Substitutions in an antibody Fv against a Zn-ribbon OB-fold protein

The target is a Zn-ribbon domain-containing OB-fold protein from Hyphomicrobiales: MASLTEALDHQPETGAFWDALAQGRFLLRHCRTCERAHWYPRAVCPHCAGTDTEWREASGKGRIYSYSISRTVQPQYAIAYVTLAEGPTMMTNIVDGDLERIAIDAAVELAPGHSVEGTALPVFRLMCLERDED

The starting Fv, with heavy (HC) and light (LC) chains each numbered sequentially, is: VH: QVELVQSGAEVKKPGESLKISCKGSRYTFTNSGIGWVRQAPGKGLEWMGEIDLYRNRIEYSPSFQGQVTISADKSISTAYLQWSSLKASDTAMYYCAREHLVYMSLRYWGQGTLVTVSS VL: DIALTQPASVSGSPGQSITISCTGTHNDNVNRKYVSWYQQHPGKAPKLMIYEVSKRRSGVSNRFSGSKSGNTASLTISGLQAEDEADYYCSSVDVFGGIYVFGGGTKLTVL

Co-folded model of the target and the binder:
């Protein structure tokens, strides 16, 4: 994060996520009351309004829920909603892969990615796993 | 078909070491995990731990942390379970199973290795 | 931490339907997504029957079905046959820790 000293940008609710992501770690907020993780990592649980929430290191694994590929621009790119193994669904980009292999329910994992300004971004890439029918 | 072949039955005395093996074939060994499951005589299944060969990570059940060592040799598609000092209570059938790293299920099982520990 | 409770035994007559329950110790919507069911005949390795609560493994009879309600998953076997007599285990996963847990197992007797 370019502005680590900015108090408003360093809000307790999200700062730990961005610091961890810069180190290649993926965090989710977990509510101890209802035992559900949530993606936008707010301190208050969006499911039960509980305040007993904590950071947990997440697996970085998920499956594509839905996607859109922009084929009319170069380079082509993919936006996807990814359902994380921990439950939440998040919007992200699918990177480093053959766009033709993107499909609903395809397995993905957290990948290295940065904005043009060098800020780490939570992007995902296709996993190279055996098919379910094996 | 995916095949997991385990090493043969073992008869050991308390205090001895042991390393049993699970060789995978007919699939890409490094695109999955291998879990180890214990079944004591007349008892149920207990998950002991896994090696995630895709991410090179090992996880243990809290009940087995520090009690066994899980490892693998990718060059021969083989996973291992080992004890430094066996106890009589380690007498059990030990299964390896191929884990699907996303669906989180134990899809293919080895035939089992019976370990008997007695004086 | 996840603990899974199953009845020790169930029984039924050929042609009937039976249900085996698998109840977690607390509500965990994430971990309950990864419920699997395994069948084990005496002297044999377990066999995966159902994964992700209700998805049937290829080659498993449609007489086997899975469902959940709250923190309880269920395996239902319809049209019970003698060959269904076996031990049945449920499992779940704590995805944050990568930890699998099995239920204690249920012995199904076909009368």
């Amino acid at each position: 994060m370019a502005s680590l000293t900015e108090a408003l940008d360093h809000q307790p609710e999200t700062g730990a996520f961005w610091d961890a992501l810069a180190q290649g770690r993926f965090l989710l907020r977990h509510c101890r009351t209802c035992e559900r993780a949530h993606w936008y990592p707010r301190a208050v649980c969006p499911h039960c309004a509980g305040t007993d929430t904590e950071w947990r290191e997440a697996s970085g694994k998920g499956r594509i829920y839905s996607y859109s590929i922009s084929r009319t621009v170069q380079p082509q790119y993919a936006i996807a909603y990814v359902t994380l193994a921990e439950g939440p669904t998040m919007m992200t980009n699918i990177v480093d892969g053959d766009l033709e292999r993107i499909a609903i329910d395809a397995a993905v994992e957290l990948a290295p990615g940065h904005s043009v300004e060098g800020t780490a971004l939570p992007v995902f890439r296709l996993m190279c796993l055996e098919r379910d029918e094996d | 078909q995916v095949e997991l072949v385990q090493s043969g039955a073992e008869v050991k005395k308390p205090g001895e070491s042991l390393k049993i093996s699970c060789k995978g074939s007919r699939y890409t060994f490094t695109n999955s995990g291998i879990g180890w499951v214990r079944q004591a005589p007349g008892k149920g299944l207990e998950w002991m731990g896994e090696i995630d060969l895709y991410r090179n990570r090992i996880e243990y059940s809290p009940s087995f942390q520090g009690q066994v060592t899980i490892s693998a040799d990718k060059s021969i598609s083989t996973a291992y379970l080992q004890w430094s000092s066996l106890k009589a209570s380690d007498t059990a059938m030990y299964y390896c199973a191929r884990e699907h790293l996303v669906y989180m299920s134990l899809r293919y099982w080895g035939q089992g290795t019976l370990v008997t520990v007695s004086s | 931490d996840i603990a899974l409770t199953q009845p020790a035994s169930v029984s039924g007559s050929p042609g009937q339907s039976i249900t085996i329950s698998c109840t977690g110790t607390h509500n965990d919507n994430v971990n309950r997504k990864y419920v699997s069911w395994y069948q084990q005949h005496p002297g044999k390795a377990p066999k995966l029957m159902i994964y992700e609560v209700s998805k049937r493994r290829s080659g498993v009879s449609n007489r086997f079905s899975g469902s959940k309600s709250g923190n309880t998953a269920s395996l239902t076997i319809s049209g019970l046959q003698a060959e269904d007599e076996a031990d049945y285990y449920c499992s779940s996963v704590d995805v944050f820790g990568g930890i699998y847990v099995f239920g204690g197992g249920t012995k199904l007797t076909v009368l």

Every structure and binding outcome here is a prediction from a modelled interface, not a measurement.

The first round changes HC asparagine 31 to aspartate and HC arginine 55 to lysine. Predicted recognition is far poorer than in the parent, the best design so far. In the parent, HC Asn31 hydrogen-bonds to the backbone of target Cys128, and HC Arg55 forms a salt bridge with target Glu109. The variant cannot be placed reliably, and neither substitution can be blamed alone.

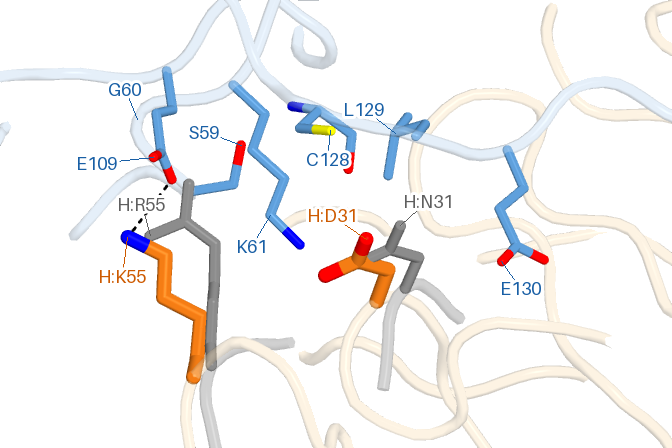
HC asparagine 31 to aspartate and arginine 55 to lysine near target Lys61, Glu109 and Cys128, with old side chains gray, new ones orange and target residues blue. Here and below, any dashes link polar atoms that lie close in one sampled model; the discussion ignores those that don't recur across predictions.

Changing HC leucine 101 to glutamine brings a loss of predicted affinity. The leucine, in CDR-H3, only grazes target Lys61 and Leu129. A nonpolar side chain may suit this spot, but the variant's pose is too uncertain to confirm it.

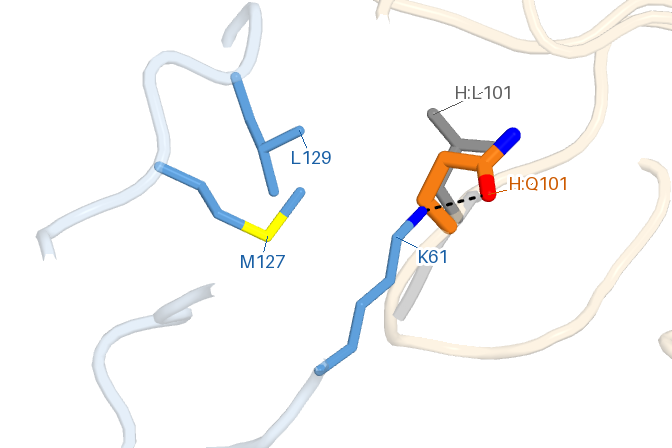
HC leucine 101 to glutamine, beside target Lys61, Met127 and Leu129.

For LC valine 30 to alanine with LC valine 95 to threonine, the model expects binding to rise sharply. Both valines lie against target Glu86. LC Ala30 only brushes it, whereas LC Thr95 contacts target Ala85 as well as Glu86. Elsewhere, HC Asn31 and Tyr103 gain hydrogen bonds to the target backbone, while HC Asp52 loses its salt bridge to target Lys61. Less hydrophobic bulk beside a carboxylate may help, although the two effects cannot be separated. Both substitutions are carried forward.

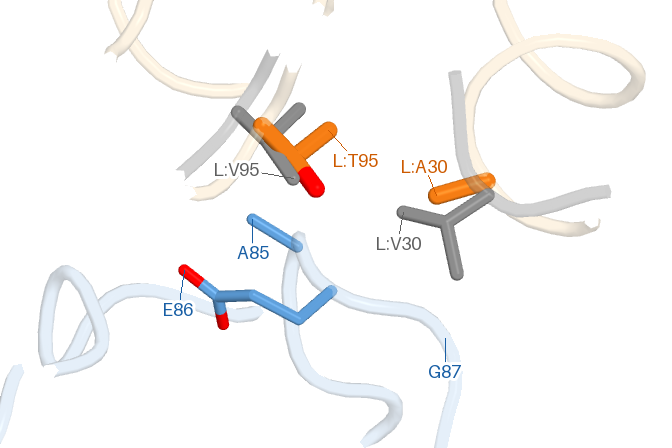
LC valine 30 to alanine and valine 95 to threonine, beside target Ala85 and Glu86.

With LC tyrosine 51 changed to histidine, predicted recognition improves over the parent. Neither residue at this framework position makes lasting contact with the target, so the contacts leave the gain unexplained. The histidine is kept.

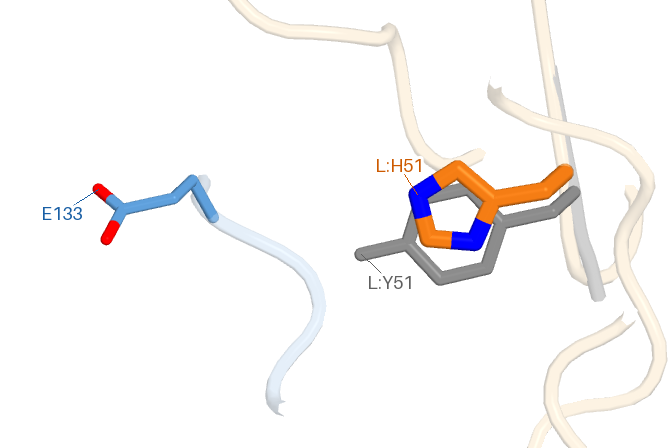
LC tyrosine 51 to histidine, with target Glu133.

Round five, HC tyrosine 27 to arginine, gives a large loss of predicted affinity. The CDR-H1 tyrosine rests against target Glu130, which arginine scarcely reaches despite its complementary charge. HC Thr28 and Asn31 also lose their hydrogen bonds to that glutamate, suggesting that the ring positions the loop.

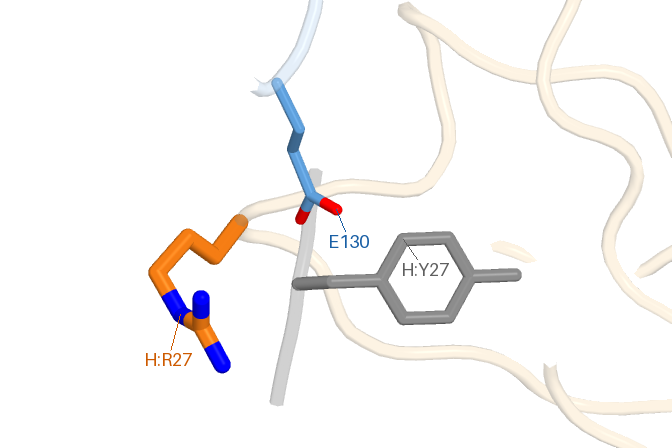
HC tyrosine 27 to arginine, beside target Glu130.

For HC asparagine 31 to methionine, binding is expected to fall. Methionine preserves the packing against target Cys128 and Leu129, but the hydrogen bonds to the backbone of target Cys128 and Glu130 disappear. HC Tyr54 also trades target Cys128 for Glu109. This stretch of main chain appears to favor a short amide partner over packing alone.

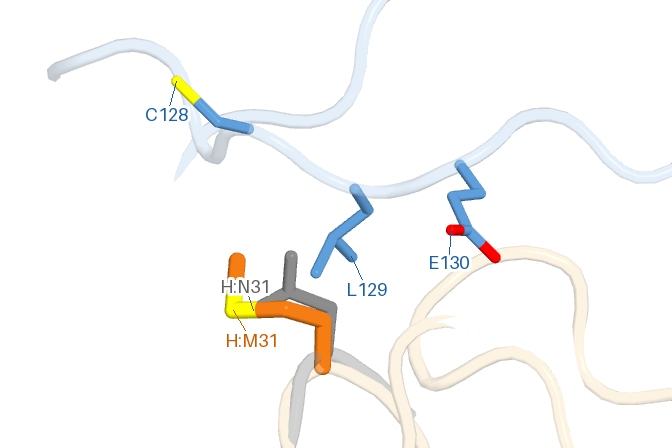
HC asparagine 31 to methionine, along target Cys128, Leu129 and Glu130.

The next round combines HC arginine 98 to tyrosine with HC tyrosine 103 to glutamate, and modelled recognition is far poorer. In the parent, HC Arg98 lightly touches target residues 130 to 132, while HC Tyr103 lies against target Arg63 and Asp132 and bonds to the backbone of target Asp105. Making the loop more negative beside an acidic segment is plausibly unfavorable, but the variant yields no dependable structure.

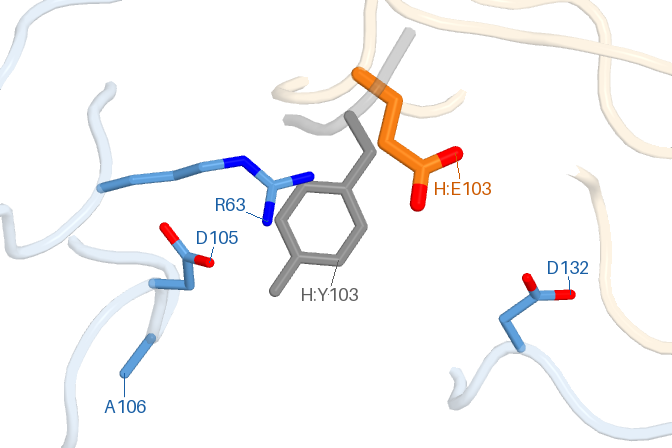
HC tyrosine 103 to glutamate, among target Arg63, Asp105 and Asp132.

Changing HC tyrosine 27 to lysine causes a large drop in predicted affinity. The ring's contact with target Glu130 goes, as do the hydrogen bonds from HC Thr28 to that residue, and lysine finds no stable partner. As with arginine, a flexible cation seems unable to support the loop.

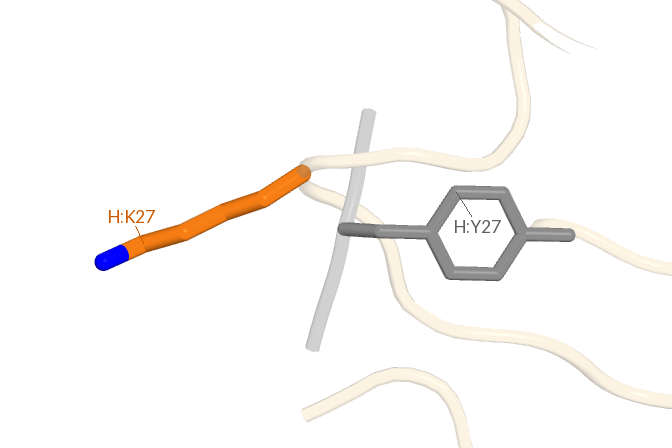
HC tyrosine 27 to lysine, with the old binder overlaid on the new pose and no target residue near enough to draw.

For HC arginine 98 to serine, the model expects binding to fall steeply. The arginine's contacts with target Glu130, Arg131 and Asp132 are marginal, yet the serine variant has no reliable pose. Since both variants lacking this arginine fare badly, it may supply electrostatic attraction or shape the base of CDR-H3.

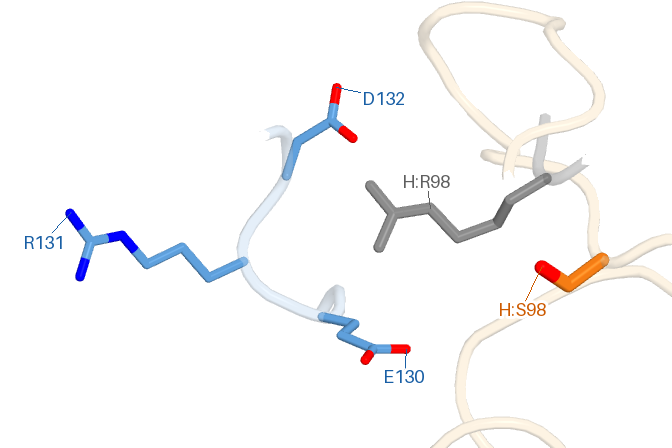
HC arginine 98 to serine, near target Glu130, Arg131 and Asp132.

In round ten, HC tyrosine 54 to arginine, predicted recognition is far poorer than in the parent. The CDR-H2 tyrosine covers target Met127, Cys128 and Leu129 and hydrogen-bonds to the cysteine's backbone. Arginine instead pairs with target Glu109 and approaches the like-charged target Arg125. New salt bridges, including ones from HC Asp52 and Arg57, apparently do not repay the lost packing and backbone bonds.

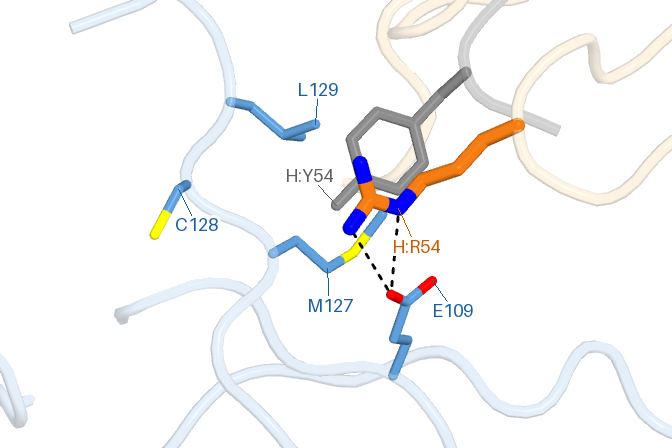
HC tyrosine 54 to arginine, with target Glu109, Met127, Cys128 and Leu129.

Pairing HC valine 102 to isoleucine with LC arginine 57 to glutamine lowers predicted affinity. Isoleucine retains the valine's contacts with target Lys61, Arg63, Ala107 and Leu129 and adds Met127, while neither LC residue steadily engages the target. However, HC Tyr103 loses its bond to target Asp105, and HC Arg107 its salt bridge to target Asp132. Extra bulk may displace CDR-H3, or the lost LC charge may matter.

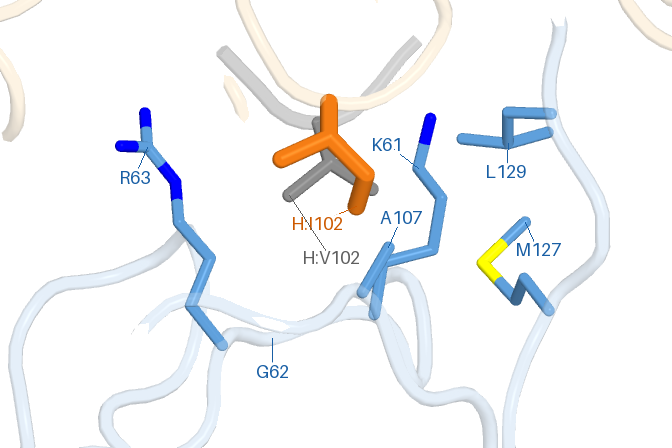
HC valine 102 to isoleucine, among target Lys61, Arg63, Ala107, Met127 and Leu129.

For HC serine 105 to asparagine, binding is expected to rise. Both side chains hydrogen-bond to target Asp132, but HC Arg107 now contacts target Glu133, and HC Tyr108 and LC Arg57 gain contacts with target Asp134. The longer amide may let the target's acidic tail settle more closely against the Fv. This variant becomes the parent.

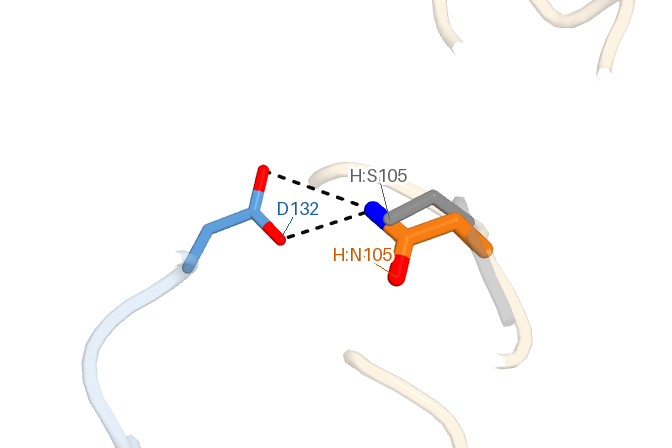
HC serine 105 to asparagine, beside target Asp132.

With HC tyrosine 103 changed to histidine, predicted recognition is poorer. Histidine still lies against target Arg63 and Asp132, but bonds to that aspartate instead of the backbone of target Asp105. HC Asn105 loses its own bond to the aspartate, and contacts along the tail rearrange. The smaller ring probably lacks the reach of the tyrosine hydroxyl.

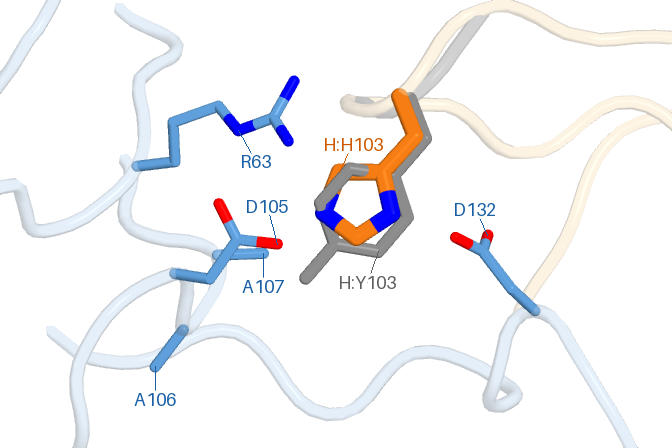
HC tyrosine 103 to histidine, among target Arg63, Asp105 and Asp132.

Changing LC aspartate 28 to serine leaves predicted affinity about level. Aspartate only skims target Glu35, whereas serine packs against it and bonds to its backbone. LC Asn27 loses its bond to the same glutamate, so the changes may cancel. The parent is retained.

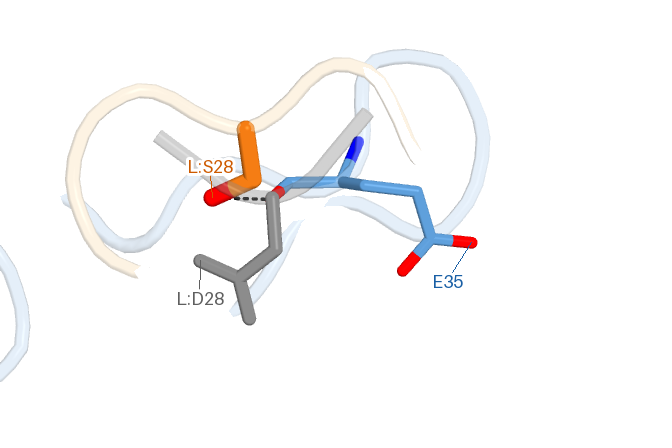
LC aspartate 28 to serine, beside target Glu35.

For HC tyrosine 54 to arginine, now on the parent carrying HC Asn105, the model again expects binding to fall sharply. Arginine bridges to target Glu109 and this time also engages target Met127, but gives up target Cys128 and Leu129. HC Asn31 loses its hold on the cysteine too, suggesting that the tyrosine supports CDR-H1 contacts as well as its own.

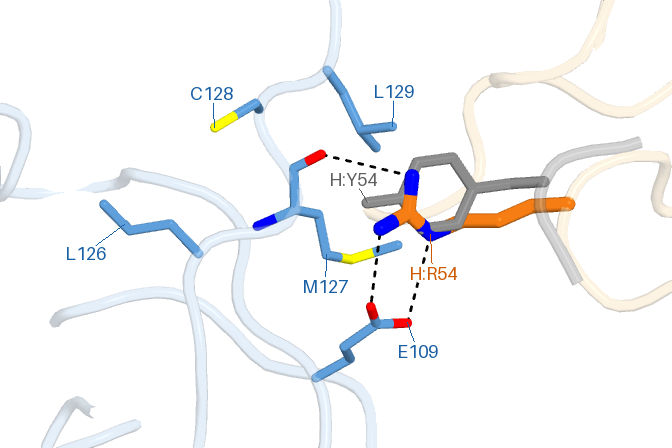
HC tyrosine 54 to arginine, with target Glu109 and Leu126 through Leu129.

The best design overall carries LC Ala30, His51 and Thr95 together with HC Asn105. Its interface is confidently modelled, and it is predicted to bind far better than the start: VH: QVELVQSGAEVKKPGESLKISCKGSRYTFTNSGIGWVRQAPGKGLEWMGEIDLYRNRIEYSPSFQGQVTISADKSISTAYLQWSSLKASDTAMYYCAREHLVYMNLRYWGQGTLVTVSS VL: DIALTQPASVSGSPGQSITISCTGTHNDNANRKYVSWYQQHPGKAPKLMIHEVSKRRSGVSNRFSGSKSGNTASLTISGLQAEDEADYYCSSVDTFGGIYVFGGGTKLTVL

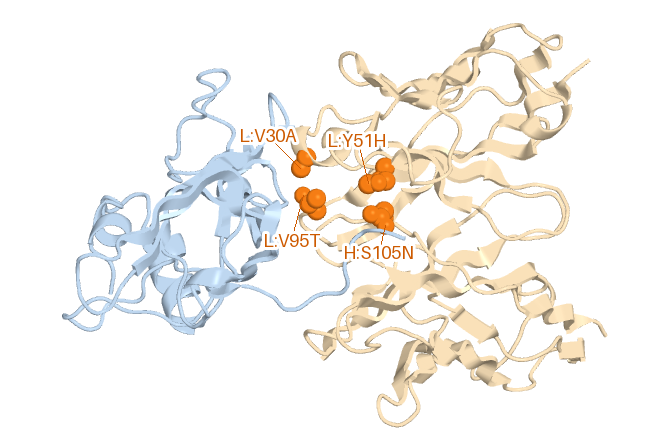
The final complex, with the target pale blue, the binder pale orange and side chains that differ from the start as orange spheres.

The predictions favor a binder that follows the target's tail from Met127 to Asp134. Along its first part, they favor tyrosines at HC 27 and 54 for packing and asparagine at HC 31 for backbone hydrogen bonds. Its acidic residues are best met by arginine at HC 98, which forms a salt bridge with target Glu130 in the final model, and asparagine at HC 105, supported by HC Arg107, HC Tyr108 and LC Arg57. Around target Lys61, Arg63 and Leu129, the preferred residues are HC Leu101, Val102 and Tyr103, although the valine is tested only alongside another substitution. Beside target Glu86, a small LC Ala30 and a polar LC Thr95 are favored as a pair, and histidine is preferred at LC 51 for no evident contact reason.

The predictions disfavor replacing HC Tyr27 or Tyr54 with a cation, even with a glutamate nearby. They also argue against removing HC Arg98, putting methionine at HC 31 or glutamine at HC 101, and shortening the side chain at HC 103. In these models, a new salt bridge does not make up for lost aromatic packing and hydrogen bonds to the target backbone.